The target is uridine kinase from a Saprospiraceae bacterium.

Target sequence: MLIGITGGSGSGKTSFINHLREQFSENELGLLSMDNYYKQRHEQQKDPQGEYNYDTPDSFIIDDFIEDLRKLKRHEEVRRKEYTLNNDTKAAGIVITPPAHVHIIEGLFLVHDQRIRQLLDLTILIQAKEELKIIRRILRDQKERNYPMDDVLYKYQHHVGPAFDKYIRPHIADLDLIINNNSSYSKALDVIAAYVREQCKGT

Starting minibinder: SYGPKNGMTPETRKFLEDLFERFWFFFKEEAEEKESEEYKKLSERFKRQFKEALAGEYGNNAKLASEKIGDAIMDNKDLLLQ

Predicted complex (target, then binder):
């Protein structure tokens, strides 16, 4: 079973997924993230001001991602080289995604590409107020990535915002579930966890 | 990042103005809902900081304006991350 979880930058998608997975073993609930399917930096497109734009479908090796989703549906193991952003000299590890009862499929463009969408059994959007998403992204980008404020806001204006509007927003009405993360997602987490437990019984 | 010259386009100004409106409206509503003079003062301070960020020298420099606006937003982050 493949559960697609999407959400804009700063929505809390990663936190939700981590807290969900902590409740299960790896053979009960796996994870496949689009983050490990980025093209290399030199293959990325630049915006009109010469900045690399990582927030487009063309930023990813989508055919590899689709094939690996098909492997998971066949109950096969997936092996993928870990992507490391802006660190070409760092040795990347191998991410192993074993067969499991349920896999979380995580990414921005899951529902935009119909070849991906058709492989998903359930689609979830993690949503938050725009103000909260902006603050959460600023905190992450300054503290974890050491980006200056103008760079963070530039990327939000020209990359992050447009990507959400073009590739996520048009599909919201067609998604199965929407989870709000304005203050807490804990009740929604309990519901999804109960659903995953039931799926693990239905083998 | 924004450039130091010709960085303030009509598109970028609108983005920064829309950013202000989102946060100012949120702080104003929080002040009213909680009946808090402290939140009211923060809302008024934020409005002044935003106007200053888009006025005069800053109004023609997207890098400086975005820095001022971003810093004003982050000065109030604890109210939003409750």

All structures here are predicted, and every verdict on binding is computed from them rather than measured.

## Phe15 to Asn

The first mutant changes Phe15 to Asn in the binder's helix 1, where the ring rests against target Tyr156 and Gln157. Of the two, the starting design and this mutant, the better predicted binder is by far the starting design, which remains the current lead.

Asn15 hydrogen-bonds to target Gln157 and His158, but the ring's packing is gone and binder Tyr2 loses target Leu153. Polar bonds apparently cannot replace a broad aromatic surface here.

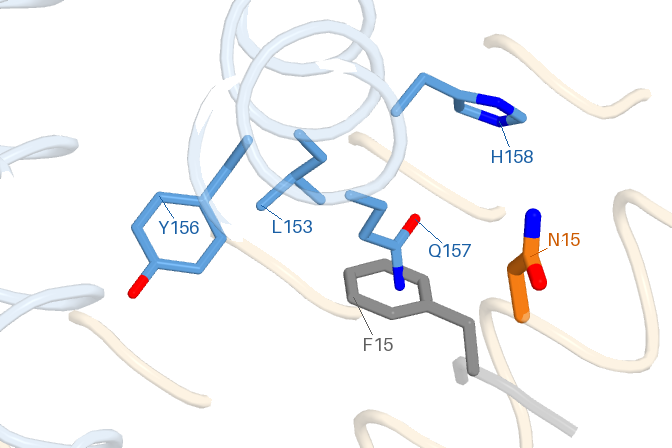
Phe15 to Asn, with the old side chain gray, the new one orange, and target Leu153, Tyr156, Gln157 and His158 blue. Throughout, dashed lines are the polar contacts of just the one model drawn; only those that persist from model to model count as bonds in the text.

## Phe23 to Ile

Binder Phe23, also in helix 1, touches target Glu131, Ile134 and Ile135. The predicted affinity conferred by Phe23 to Ile roughly equals that of the current lead, which is kept.

Ile23 reaches only Ile135, while binder Phe26 picks up target Leu132. A smaller hydrophobic residue seems adequate, perhaps because its neighbors compensate.

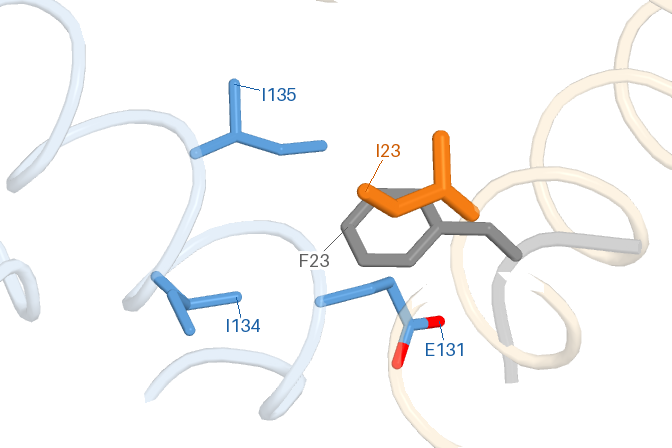
Phe23 to Ile, with target Glu131, Ile134 and Ile135.

## Phe15 to Leu

Leucine now replaces the binder ring that lies against target Tyr156 and Gln157. What Phe15 to Leu does is sharply reduce predicted binding, and it is set aside.

No reliable bound arrangement emerges, so there are no contacts to interpret. Hydrophobicity alone is probably insufficient without the ring's size and shape.

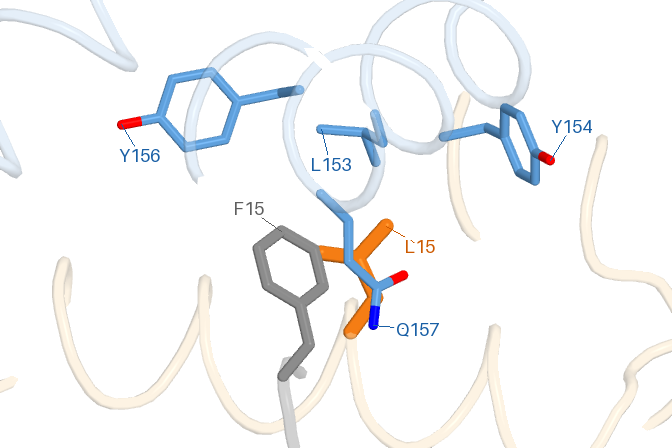
Phe15 to Leu, with target Leu153, Tyr154, Tyr156 and Gln157.

## Tyr2 to Trp

Tyr2, in the binder's opening loop, nestles against target Asp150, Leu153 and Tyr154, and hydrogen-bonds to Gln157 and the Leu153 backbone. The binder is altered by Tyr2 to Trp. Its modelled grip is thereby greatly loosened, so tyrosine stays.

Trp2 still touches Asp150 and Tyr154, but the hydrogen bonds disappear, as does the one from binder Thr12 to target Gln157. The site likely needs tyrosine's particular shape and hydroxyl group.

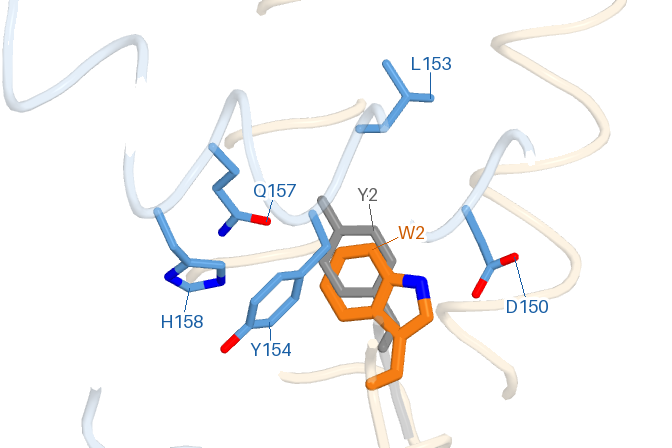
Tyr2 to Trp, with target Asp150, Leu153, Tyr154 and Gln157.

## Ser1 to Tyr

The binder's terminal Ser1 touches target Asp151 and makes a backbone hydrogen bond to it. Between the current lead and the Ser1 to Tyr mutant, the better predicted binder is the current lead, by a wide margin.

Tyr1 only grazes target Gln49, Asp150, Asp151 and Tyr154, and binder Tyr2 loses its hydrogen bonds. Bulk at the terminus seems to unseat its neighbor.

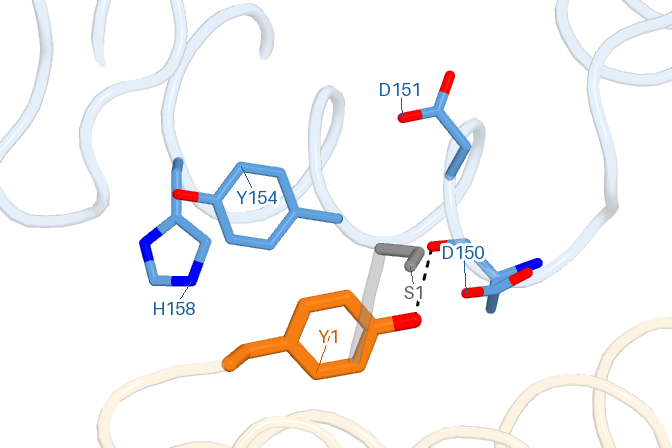
Ser1 to Tyr, with the old binder overlaid on the new pose beside target Asp150, Asp151 and Tyr154.

## Met74 to Leu

Met74, in the binder's helix 3, lies on target Ile135, Ile138 and Leu139. The computed affinity conferred by Met74 to Leu about matches that of the current lead, so methionine stays.

Leu74 keeps Ile138 and Leu139 and trades Ile135 for target Met149. Either nonpolar side chain appears to suit this greasy patch.

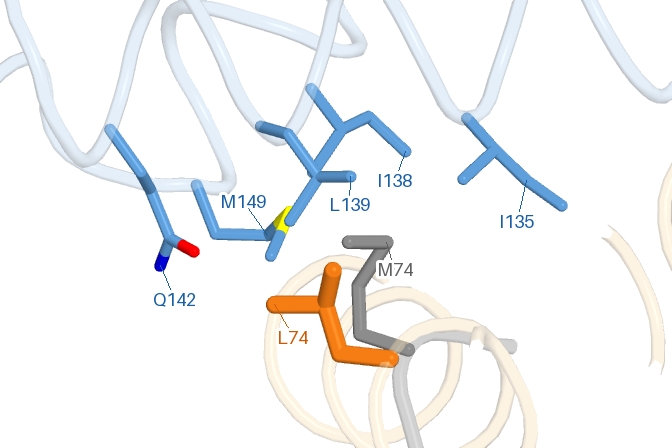
Met74 to Leu, with target Ile135, Ile138, Leu139 and Met149.

## Leu19 to Ile

Binder Leu19, in helix 1, meets target Ile134. What Leu19 to Ile does, basically, is leave predicted binding as it was, and it is not adopted.

Ile19 still meets Ile134, although binder Phe23 no longer does and binder Lys63 loses its salt bridge to target Asp150. Similar size and hydrophobicity probably make the exchange tolerable.

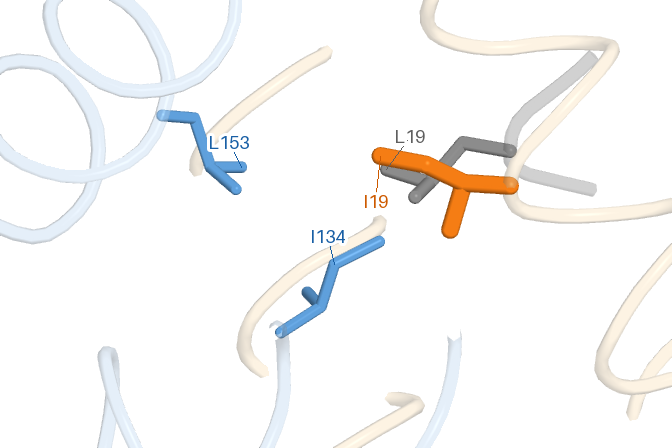
Leu19 to Ile, with target Ile134 and Leu153.

## Ile73 to Tyr

The binder is altered by Ile73 to Tyr, at a helix 3 position touching target Ile135. Its predicted grip is thereby loosened, and the current lead stands.

Tyr73 covers target Ile135 and Ile138, but binder Met74 loses both. The larger, more polar residue may simply displace useful hydrophobic packing.

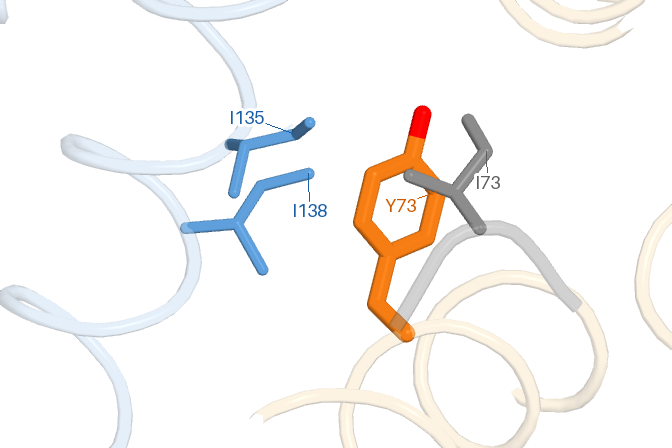
Ile73 to Tyr, with target Ile135 and Ile138.

## Phe15 to Thr

Phe15 to Thr puts a small, branched residue where the binder's ring meets target Tyr156 and Gln157. Of the current lead and this mutant, the current lead is expected to bind far better.

Thr15 touches Gln157 and makes a backbone hydrogen bond to it, but misses Tyr156. Binder Tyr2 and Thr12 both lose their bonds to Gln157, suggesting that the ring also supports the surrounding polar network.

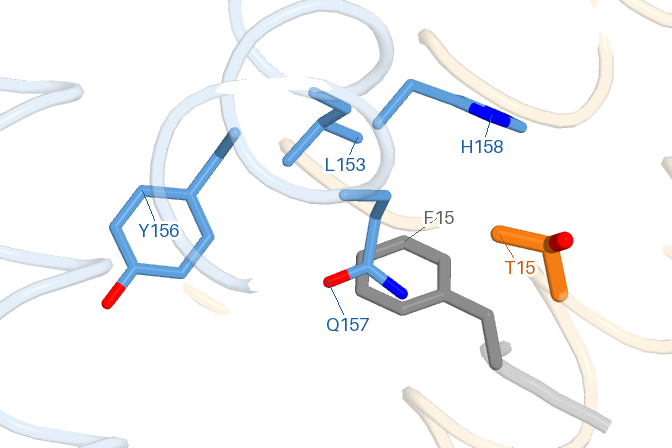
Phe15 to Thr, with target Leu153, Tyr156, Gln157 and His158.

## Tyr2 to His

Binder Tyr2 combines packing with hydrogen bonds around target Leu153, Tyr154 and Gln157. The predicted affinity conferred by Tyr2 to His falls far behind that of the current lead, which is retained.

His2 merely brushes target Glu51, and binder Ser1 stops packing against target Asp151. The smaller ring probably cannot span the site that tyrosine fills.

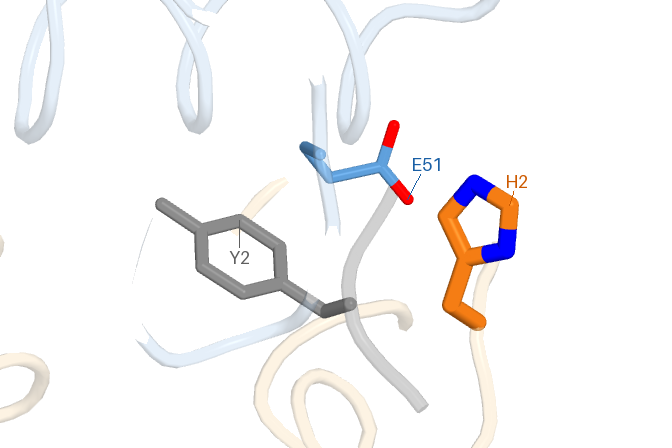
Tyr2 to His, with the old binder overlaid on the new pose beside target Glu51.

## Phe26 to Asn

Binder Phe26, in helix 1, makes only glancing contact with target Lys129. What Phe26 to Asn does is leave modelled binding essentially unchanged, so phenylalanine stays.

Asn26 hydrogen-bonds to target Glu131, while binder Phe23 and Met74 lose some hydrophobic packing. The gain and losses may cancel.

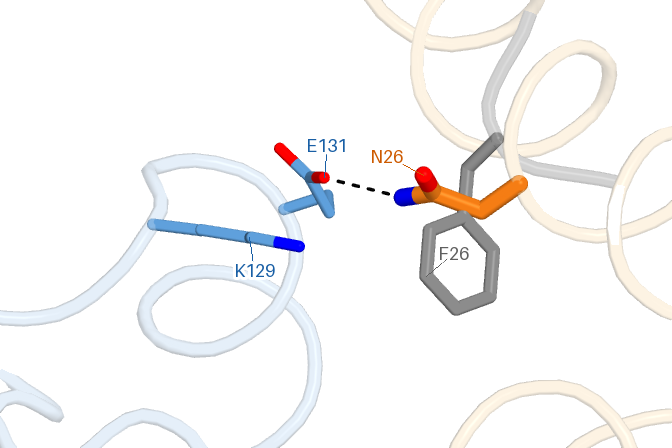
Phe26 to Asn, with target Lys129 and Glu131.

## Ser1 to Gly

The binder is altered by Ser1 to Gly, removing the side chain beside target Asp151. Its predicted grip is thereby kept about as it was, and the current lead is unchanged.

Gly1 makes backbone hydrogen bonds to target Asp151 and Glu51. This position appears to work mainly through its backbone, provided the residue is small.

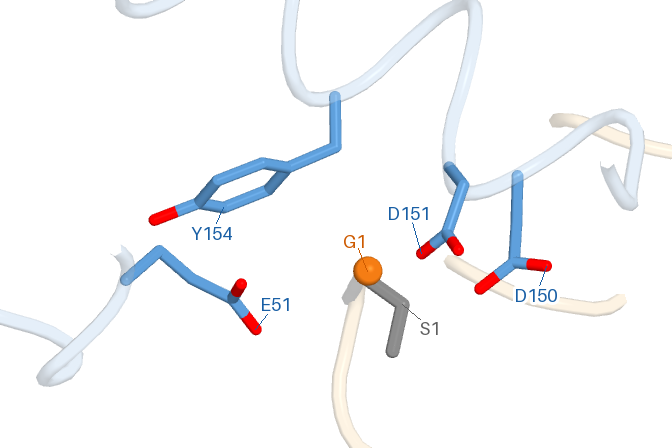
Ser1 to Gly, with target Glu51, Asp150, Asp151 and Tyr154.

## Ile73 to Arg

Ile73 to Arg places a long, charged side chain where the binder touches target Ile135. Of the two designs, the better predicted binder is the current lead, by a large margin.

The mutant yields no trustworthy complex. A plausible inference is that this nonpolar patch prefers a compact hydrophobic partner and tolerates charge even less than a tyrosine ring.

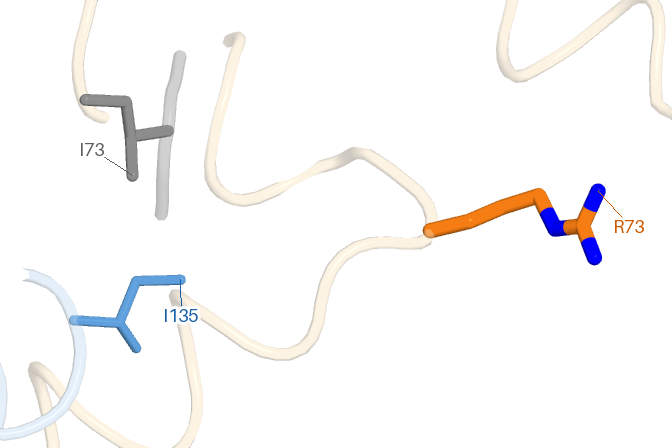
Ile73 to Arg, with the mutant overlaid on the earlier design's pose beside target Ile135.

## Phe23 to Lys

Binder Phe23 contacts the target's acidic Glu131 as well as Ile134 and Ile135. The expected affinity conferred by Phe23 to Lys trails far behind that of the current lead, and the mutant is dropped.

No dependable docking is found. Lysine could in principle pair with Glu131, but the cost of burying charge against the isoleucines likely dominates.

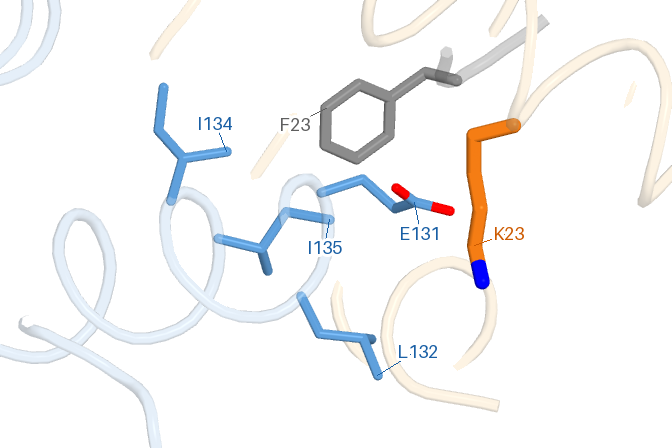
Phe23 to Lys, with target Glu131, Leu132, Ile134 and Ile135.

## Lys77 to Ala

Binder Lys77, in helix 3, lies across target Ile135 and Leu139. What Lys77 to Ala does is boost predicted binding, and this mutant becomes the current lead.

Ala77 retains Ile135, and binder Phe26 gains target Leu132, although binder Ile73 and Leu80 lose Ile135. Removing a long, charged residue from a hydrophobic surface probably outweighs the lost contacts.

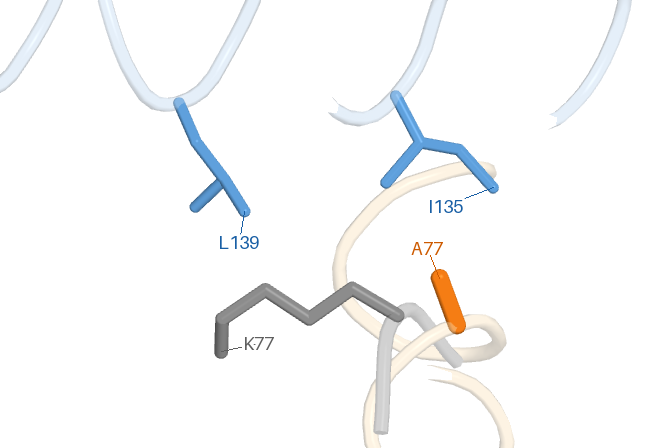
Lys77 to Ala, with target Ile135 and Leu139.

## Leu54 to Lys

The binder, now carrying Ala77, is altered by Leu54 to Lys, at a helix 2 position with no persistent target contact. Its predicted grip is thereby tightened, making this the current lead.

Lys54 has no lasting target contact either. Elsewhere, binder Tyr2 gains a hydrogen bond to the backbone of target Tyr154, and binder Phe26 and Phe27 reach target Ile135. Target Asp150 loses its salt bridge with binder Lys63, but also its proximity to the like-charged binder Glu67. The effect seems indirect, and the contacts do not reveal how it arises.

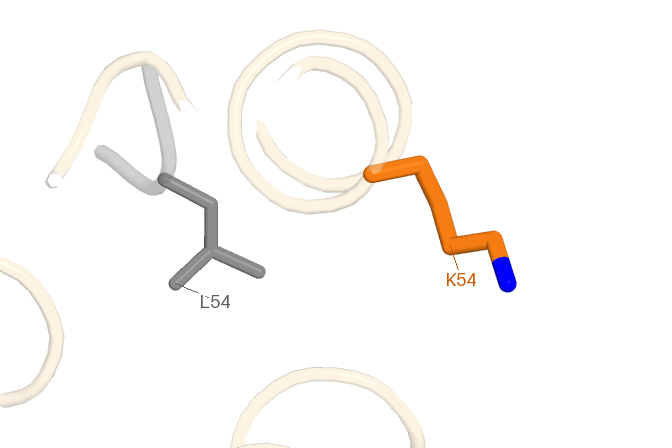
Leu54 to Lys, with the old binder overlaid on the new pose and no target residue near enough to draw.

## Asn6 to Leu

Asn6, in the binder's opening loop, touches target Gln49. Of the current lead and the Asn6 to Leu mutant, neither is predicted to bind appreciably better, so asparagine stays.

Leu6 leans on target Tyr154 instead, apparently an even exchange.

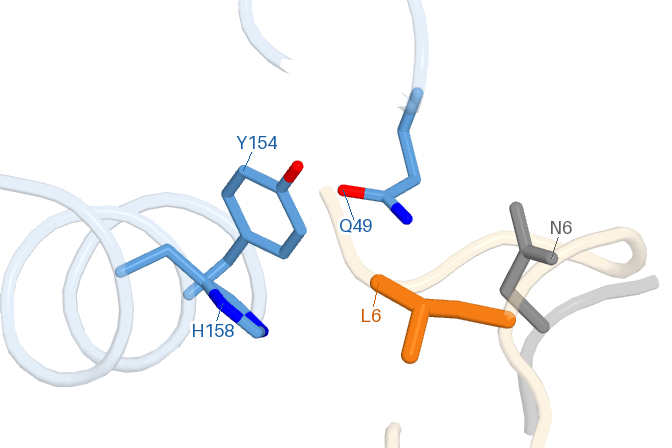
Asn6 to Leu, with target Gln49, Tyr154 and His158.

## Ser43 to Ala

Binder Ser43, in helix 2, has no consistent partner on the target. The computed affinity conferred by Ser43 to Ala is about equal to that of the current lead, which is kept.

Ala43 likewise finds no partner, which probably explains the indifference.

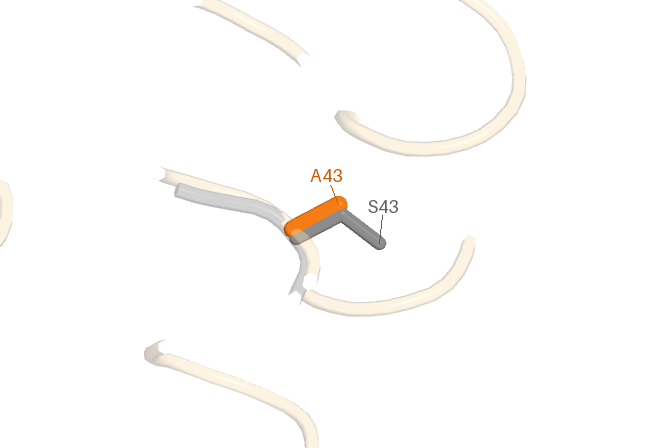
Ser43 to Ala, with no target residue near enough to draw.

## What the predictions favor

The best design carries Lys77 to Ala and Leu54 to Lys. Its interface is confidently modelled, and it is predicted to bind far better than the starting design.

Final sequence: SYGPKNGMTPETRKFLEDLFERFWFFFKEEAEEKESEEYKKLSERFKRQFKEAKAGEYGNNAKLASEKIGDAIMDNADLLLQ

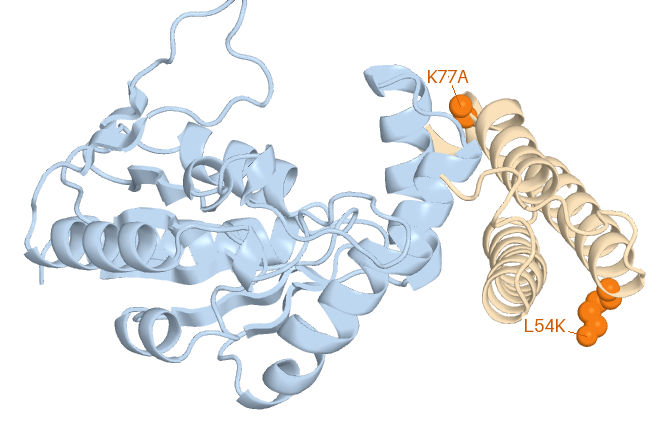
The final complex, with the target pale blue, the binder pale orange and the side chains that differ from the start as orange spheres.

Along the target helix from Asp150 to Gln157, the predictions favor specific aromatic binder residues: tyrosine at position 2 for packing and hydrogen bonds, and phenylalanine at 15 for its broad ring. Position 1 is best kept small, as serine or glycine.

Around target Ile134, Ile135, Ile138 and Leu139, they favor nonpolar binder residues, with more freedom of shape: phenylalanine or isoleucine at 23, leucine or isoleucine at nearby 19, methionine or leucine at 74, and isoleucine at 73. Alanine is preferred to lysine at 77, and lysine to leucine at 54, outside the interface.

They disfavor bulk at binder position 1, tryptophan or histidine at 2, loss of the ring at 15, tyrosine at 73, and positive charge facing the hydrophobic patch from 23, 73 or 77.